# Designing a nanobody against a Nitrosospira avidin family protein

The target was an avidin family protein, or possibly one domain of it, from an unclassified Nitrosospira. The site covered several β-strands and their neighboring loops, mixing hydrophobic and charged side chains.

Target sequence: MIVFCSAGVSASSIDPPMLGNAKRISGKWVGHYECFDGKTGVTLMLTGHKNGKVEGSFSFYPMSSSADMATGRFALVGFYYYDGSMILDSGAWIEKPEGHETISLRGKVNPEFDTFTGTVPECFNAEFSLEKMQRLHYDKTLD

Starting nanobody: EVQLVESGGGVVQPGGSLRLSCVASRIIDEFHAMAWYRQTPGNQRDWLATIITPRFKFYADSVKGRFTVSRDNAKNTVYLQMNSLRPEDTALYYCRDEERGYWGQGTLVTVSS

Predicted complex (target, then binder):
Amino acid sequence: MIVFCSAGVSASSIDPPMLGNAKRISGKWVGHYECFDGKTGVTLMLTGHKNGKVEGSFSFYPMSSSADMATGRFALVGFYYYDGSMILDSGAWIEKPEGHETISLRGKVNPEFDTFTGTVPECFNAEFSLEKMQRLHYDKTLD
Amino acid sequence: EVQLVESGGGVVQPGGSLRLSCVASRIIDEFHAMAWYRQTPGNQRDWLATIITPRFKFYADSVKGRFTVSRDNAKNTVYLQMNSLRPEDTALYYCRDEERGYWGQGTLVTVSS
């Protein structure tokens, strides 16, 4: 990776990836990813910080008859960038099913902070799609 | 620490209906993924349905159109409405908290004439 650094000009606001304020990432995100055989259900519980750090957990479970029937949960750590991109890498297993490896997520969050879509590198860049669960009266005591 | 208790199983004739209930011992948030599975002797548990919200419900092909999953958040309860039951639906039915990994003890459904 070649890091472009032209900090001597106002170019610091021009297109090197800079961390963004991730506070609006915080919450529950639900959707799926597809490796080979259909959709696996995913719930992310994320906490985002002003400095761009994101942390939380990844839970996966069946969503279709053709998908992997295993369920599990692992930690996530990553970063949100000002251009809307987000990279989430796996941490420790919380509930590990036999014979499974963790995955990571590389993608984009829309300007409204209600969709996160992208690819799973460990699965030949298979696609994932997640929606933020948003209700004005949502109780966060369970997070 | 969450206990799940299934109920509503019993004996029913082919073509009949049953409603299963799964009561959780602690409050489940309204976006919490809950699921139903079933198991016959000598086989692994088969996934049947997942509910996250009334708008996010998913069904296995074998039960699509006959079974409906729902929830009543005020009662910490998830339901499985089973219609047009067939002898092959005979099984032990389990609910599961998909986010925390807890299972219920199961409730037996027998479909026979």

Numbering runs sequentially along each chain, not by an antibody scheme. All structures and binding outcomes were computed, and none was measured.

## Round 1: R100→D

Binder R100, in CDR3, only grazed target E95. Relative to the starting design, R100→D was predicted to bind about the same, so it was dropped. The aspartate formed a salt bridge with target R73, and binder R55 gained one with target E131. Binder F31 lost its backbone hydrogen bond to target K28, perhaps offsetting those gains.

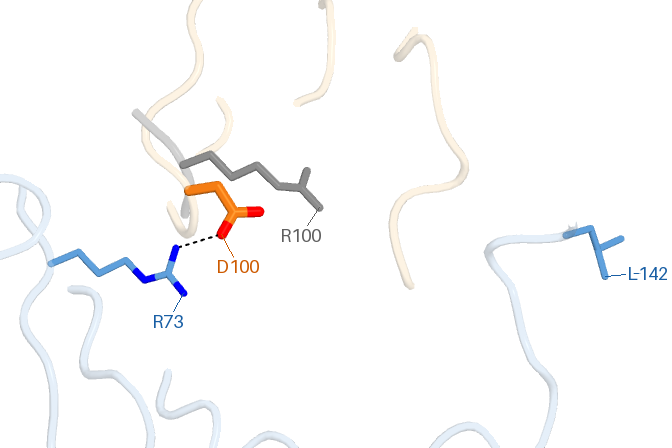
R100→D near target R73 and L142, with the old side chain gray, the new one orange and target residues blue. Each close-up shows one of several predicted models, with close polar atoms joined by dashes; a bond that most other predictions lack is treated as absent in the text.

## Round 2: H32→Q

Binder H32, in CDR1, brushed target K28. H32→Q had a neutral predicted influence on binding and was not kept. Glutamine made equally marginal contact, suggesting this side chain contributed little.

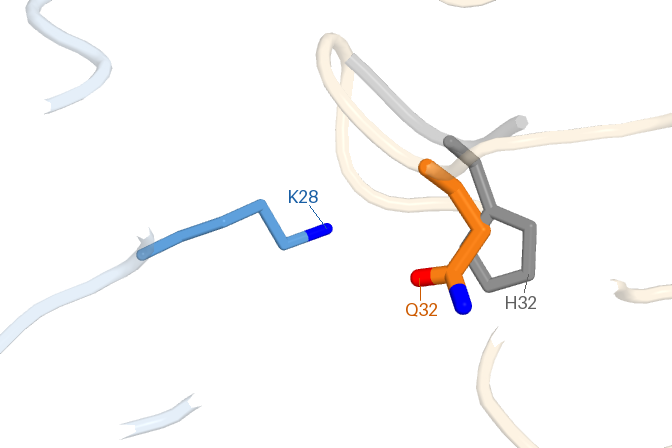
H32→Q beside target K28.

## Round 3: R100→K

Binder R100 still sat at the fringe of target E95. R100→K was a neutral change for modelled binding and was set aside. Lysine kept the positive charge and scarcely reached target R73.

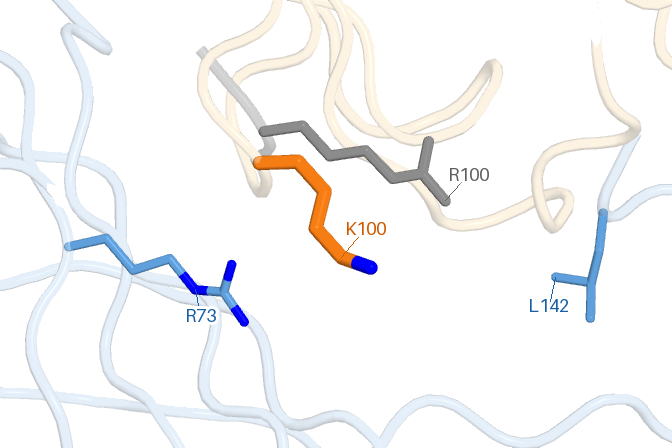
R100→K with target R73 and L142.

## Round 4: F56→L

Binder F56, in CDR2, packed against target M133. F56→L helped predicted binding and became the running best. Leucine had no consistent target contact, but binder E98 gained a hydrogen bond to target T71. Removing the bulky ring may have let the nanobody settle better elsewhere.

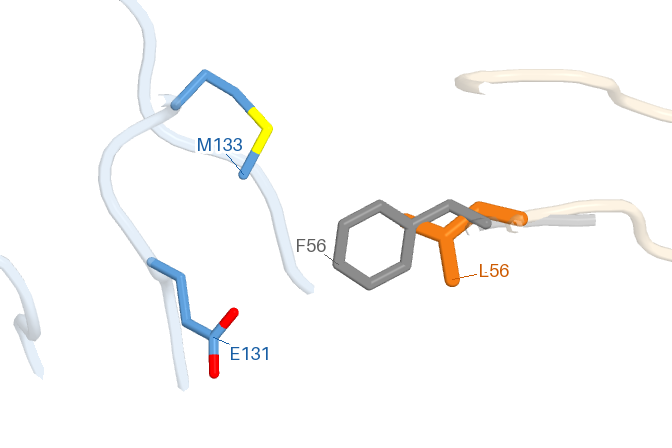
F56→L with target E131 and M133.

## Round 5: F31→R

Binder F31, in CDR1, lay against target M133 and hydrogen-bonded through its backbone to target K28. Grafting F31→R onto the running best improved its predicted grip, and the mutation was carried forward.

Arginine kept those contacts, packed against target V30 and formed a salt bridge with target E131. The pose shifted, costing binder E30 its salt bridge to target R135 and binder I52 its packing against target V30 and Y61. The new charge pair plausibly outweighed those losses in this pose.

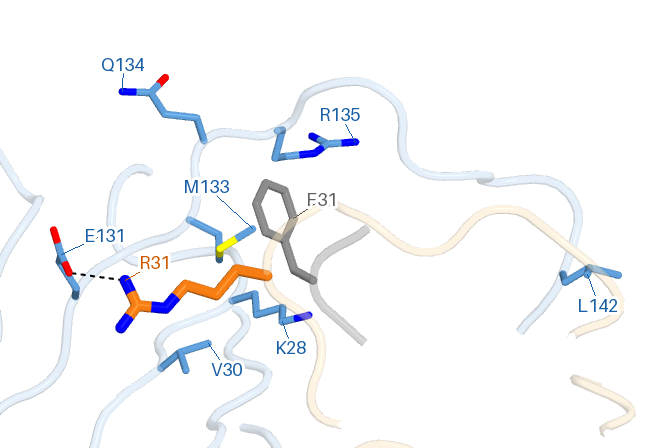
F31→R among target K28, V30, E131 and M133.

## Round 6: I52→M

Binder I52, in CDR2, now only skimmed target Y61 and M63. Relative to the running best, I52→M was predicted to bind far worse and was rejected. Methionine reached target V30, while binder R31 lost its contact there. The longer side chain may have crowded its neighbor, though that hardly explains so large a drop.

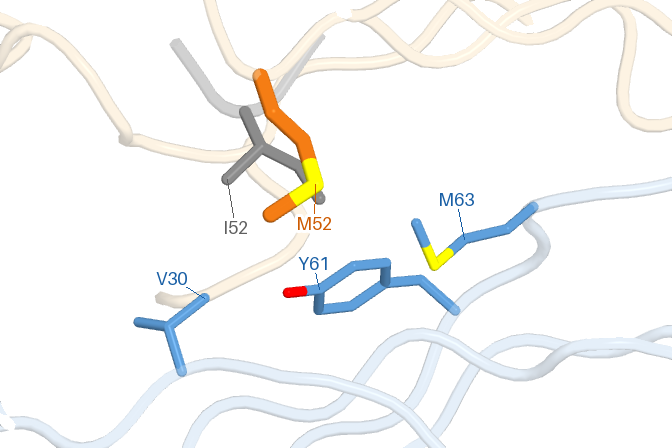
I52→M with target V30, Y61 and M63.

## Round 7: E98→Q

Binder E98, in CDR3, rested against target Y61 and hydrogen-bonded to target T71. E98→Q strongly disfavored binding in the model and was discarded. Glutamine stayed against Y61, but the pose shifted, and both this position and binder R96 lost their hydrogen bonds to T71. This particular arrangement apparently depended on those bonds.

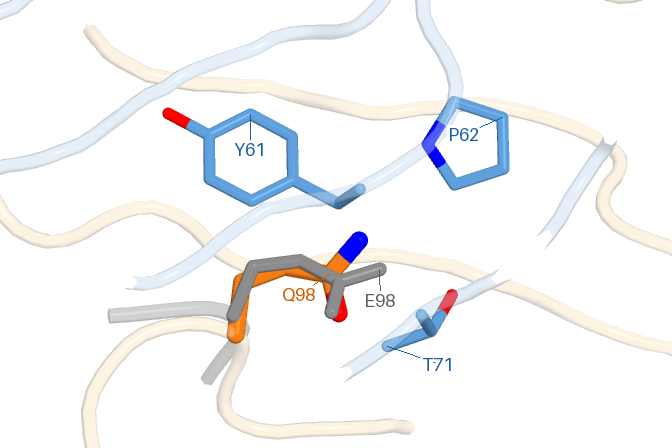
E98→Q with target Y61, P62 and T71.

## Round 8: D29→E

Binder D29, in CDR1, formed a salt bridge with target K28. D29→E was a neutral change for predicted binding, so aspartate stayed. Glutamate preserved the bridge, and binder E99 gained packing against K28. Either acid seemed able to meet the flexible lysine.

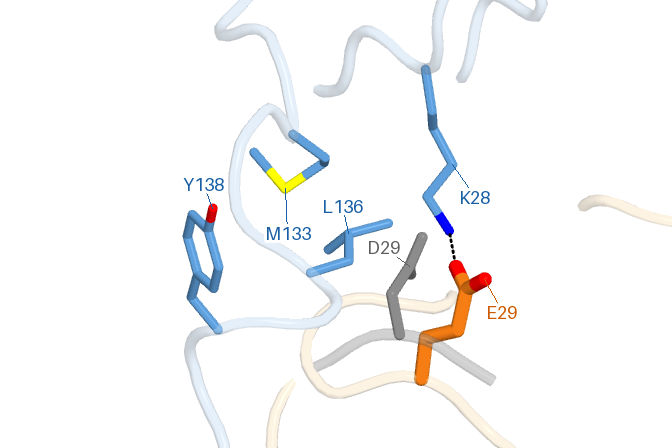
D29→E with target K28, M133, L136 and Y138.

## Round 9: E98→D

Binder E98 still bridged target Y61 and T71. E98→D badly hurt computed binding and was rejected. Aspartate retained the Y61 packing but lost the T71 hydrogen bond. Charge alone was evidently not enough in this background, perhaps because the shorter acid could not reach.

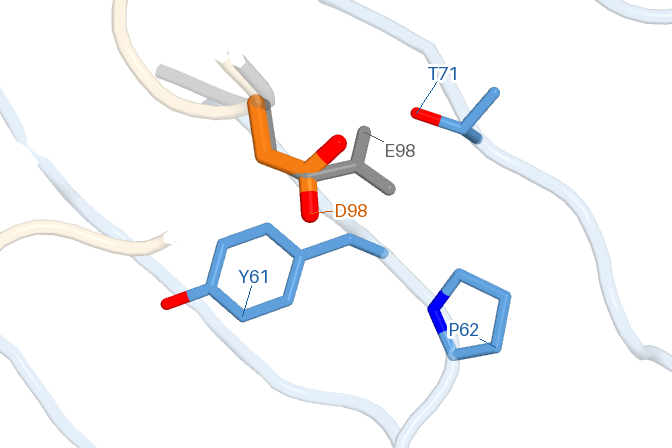
E98→D with target Y61, P62 and T71.

## Round 10: R26→Y

Binder R26, in CDR1, leaned on L142 in the target's tail. R26→Y left the predicted grip essentially unchanged and was not kept. Tyrosine found no lasting partner, suggesting the tail contact was dispensable.

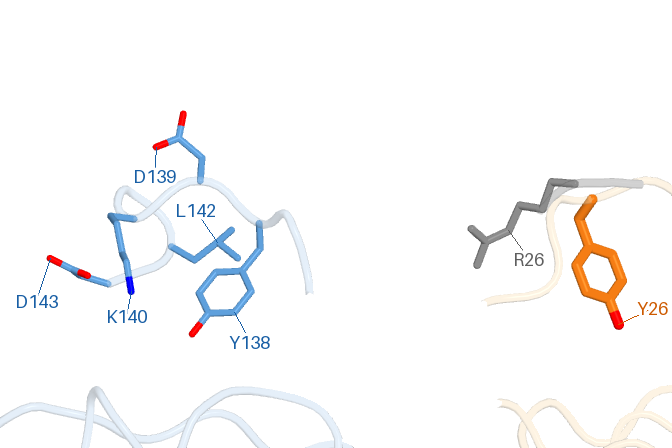
R26→Y near target Y138, D139, K140, L142 and D143.

## Round 11: R31→F + F58→N

Binder R31 contacted target K28, V30, E131 and M133, while binder F58, in CDR2, packed against target M63. R31→F + F58→N was predicted to bind better than the running best, and both mutations were carried forward.

F31 kept the K28 backbone bond and packed against target M133 and Q134, giving up the salt bridge. N58 stayed against M63 and added a hydrogen bond to its backbone. As the pose shifted, binder W47, T50 and I52 gained packing against target S65, M63 and V30, respectively. W47 left target M69, and binder D61 stopped packing against S65. The asparagine's backbone bond is an appealing explanation, but neither mutation was tested alone on this background.

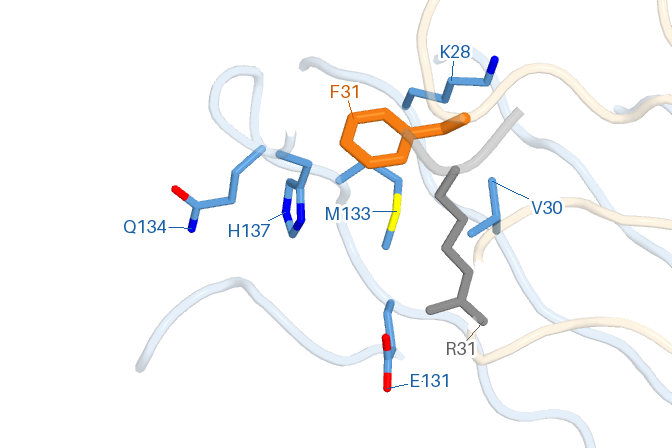
The R31→F mutation with target K28, V30, E131, M133 and Q134.

## Round 12: Y59→N

Binder Y59, in CDR2, lightly touched target S65. Y59→N had a neutral influence on modelled binding and was dropped. Asparagine made no persistent contact, so there was probably little to lose here.

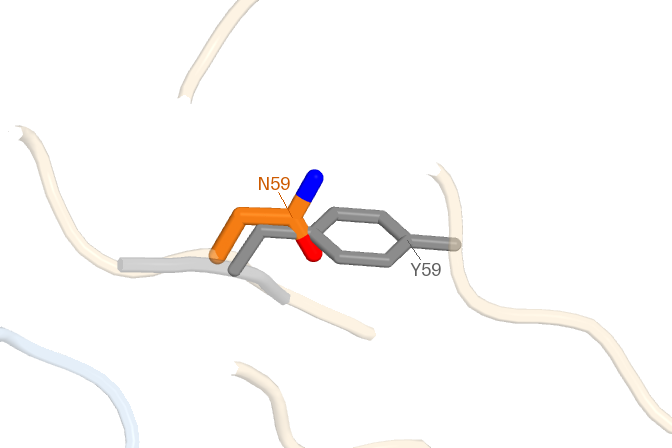
Y59→N, with no target residue close enough to be drawn.

## Round 13: F31→Y

Binder F31 packed against target M133 and Q134, with its backbone bonded to target K28. F31→Y was a neutral change for predicted binding, so phenylalanine stayed. Tyrosine kept the K28 and M133 contacts but not Q134, and its hydroxyl added no bond to the target.

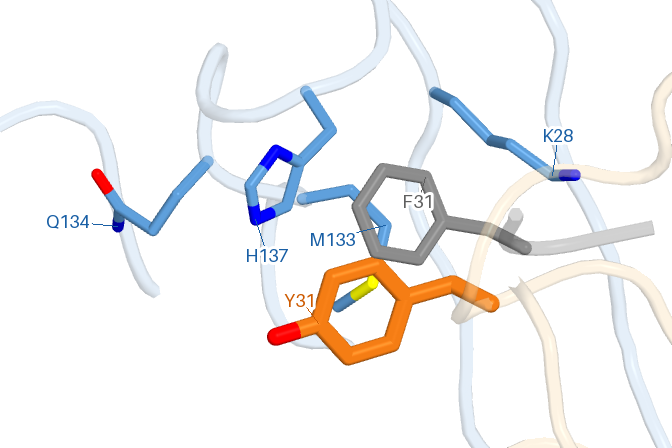
F31→Y with target K28, M133, Q134 and H137.

## Round 14: E98→T

In the shifted pose, binder E98 still packed against target Y61 and bonded to target T71. E98→T neither helped nor hurt computed binding and was set aside. Threonine kept only the Y61 contact, while binder W47 regained target M69. Losing the T71 bond seemed to matter less on this background.

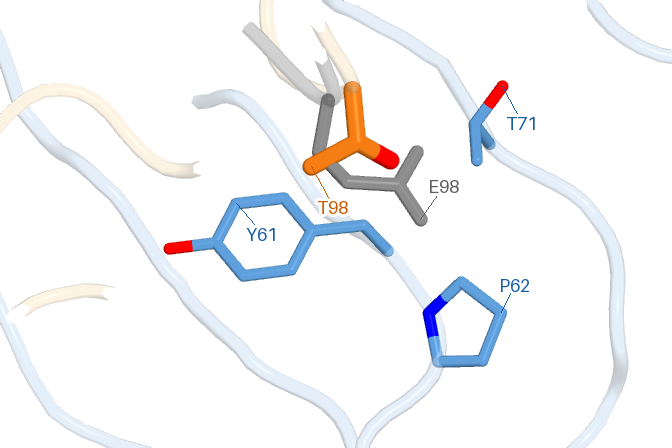
E98→T with target Y61, P62 and T71.

## Round 15: A33→G

Binder A33, in CDR1, sat against target Y61. A33→G left the predicted grip about the same and was not kept. Glycine nearly lost that contact, but binder H32 gained a hydrogen bond to target K28, possibly compensating.

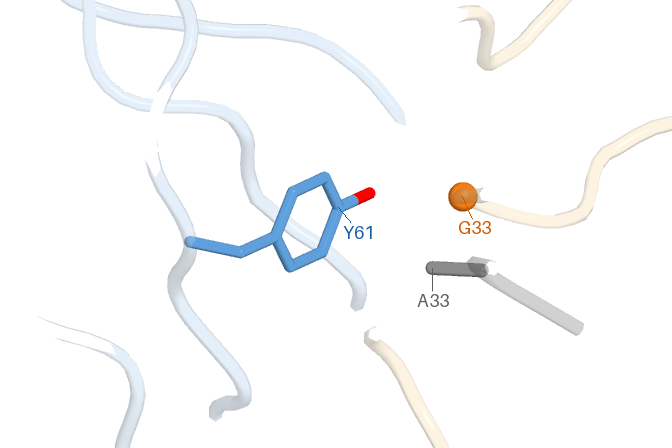
A33→G beside target Y61.

## Round 16: E98→S

Binder E98 again started in contact with target Y61 and T71. E98→S was predicted to bind about as well as the running best, which stood. Like threonine, serine kept Y61 and lost the T71 bond. New packing of binder Y37 against target M69 may have made up the difference.

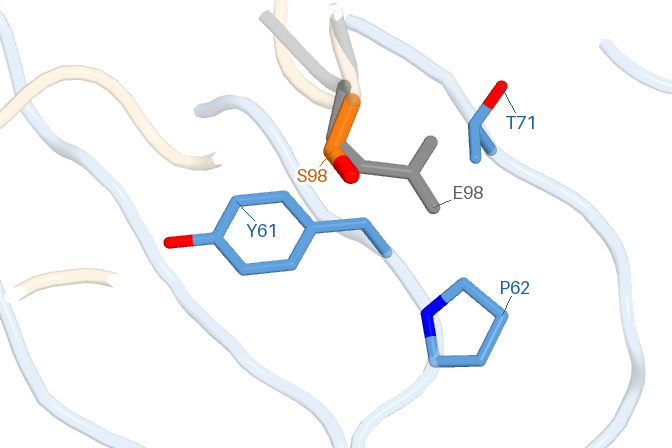
E98→S with target Y61, P62 and T71.

## Round 17: E98→Q

Binder E98 held the same Y61 packing and T71 bond on the target. This time E98→Q favored predicted binding and became the running best.

Glutamine packed against Y61, hydrogen-bonded to the backbone of target P62 and used its own backbone to bond with T71. Binder R100 also came close to the like-charged target R73. An amide can donate a hydrogen bond to a backbone carbonyl, which a carboxylate cannot. The reversal from round 7 suggests that glutamine needed the setting created by R31→F + F58→N.

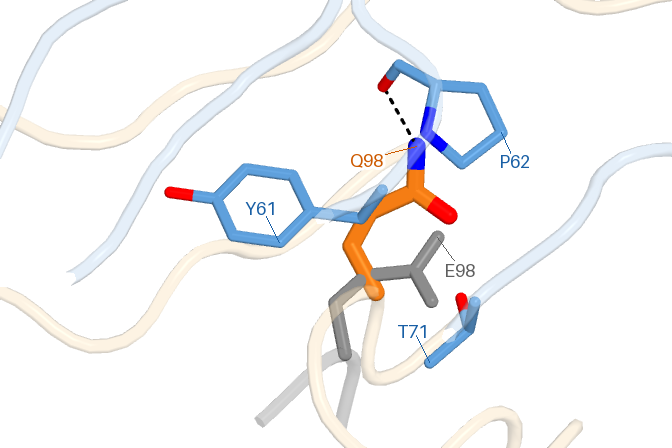
E98→Q with target Y61, P62 and T71.

## Round 18: F31→R

Binder F31 packed against target K28 and M133 and retained its backbone bond to K28. F31→R was a setback for predicted binding and was rejected. Arginine kept the backbone bond and M133 contact but lost the K28 packing. Unlike in round 5, it made no salt bridge with target E131, probably leaving its charge unrewarded near a lysine.

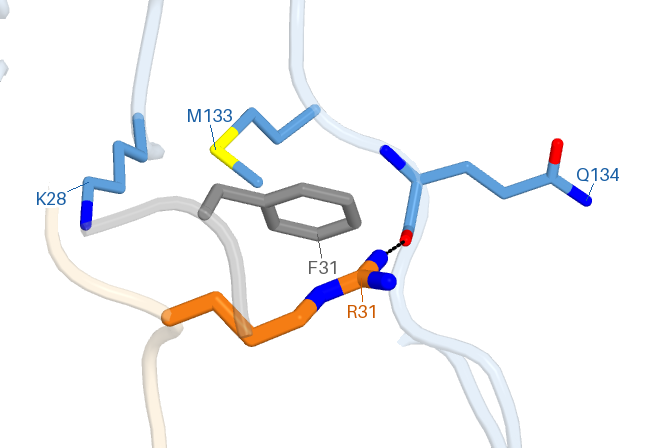
F31→R with target K28, M133 and Q134.

## The overall best

The round 17 design, carrying F56→L + F58→N + E98→Q, was predicted to bind far better than the start, with a confidently modelled interface.

Final nanobody: EVQLVESGGGVVQPGGSLRLSCVASRIIDEFHAMAWYRQTPGNQRDWLATIITPRLKNYADSVKGRFTVSRDNAKNTVYLQMNSLRPEDTALYYCRDQERGYWGQGTLVTVSS

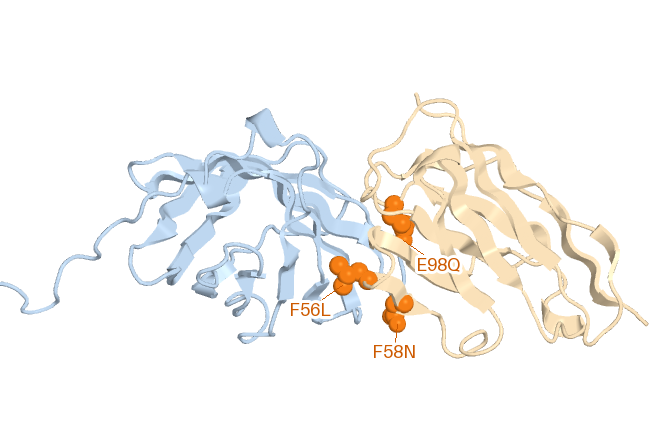
The final complex, with the target pale blue, the binder pale orange and side chains that differ from the start as orange spheres.

## What this target wants from a binder

The predictions favored a binder that combines packing with hydrogen bonds to the target's backbone around Y61–T71. Binder T50 and Q98 bonded to the backbone of target P62, N58 to that of M63, and R96 to that of M69. R96 and Q98 also engaged target T71, and binder E99 bonded to target T43. Around them, binder A33 packed against target Y61, W47 against M63–S65, and Y37 and W103 against M69. Of these positions, only 33, 58 and 98 were varied.

Near target V30, the models preferred isoleucine at binder position 52 and leucine at 56. Target K28 was suited by an acid at binder position 29 and, together with target M133, an aromatic ring at 31. The changes tried at binder positions 26, 32, 59 and 100 made little predicted difference.

The predictions argued against methionine at binder position 52, aspartate at 98 on the background tested, and arginine at 31 unless it reaches target E131. Preferences at 31 and 98 reversed as the design changed, so both deserve retesting whenever the pose moves.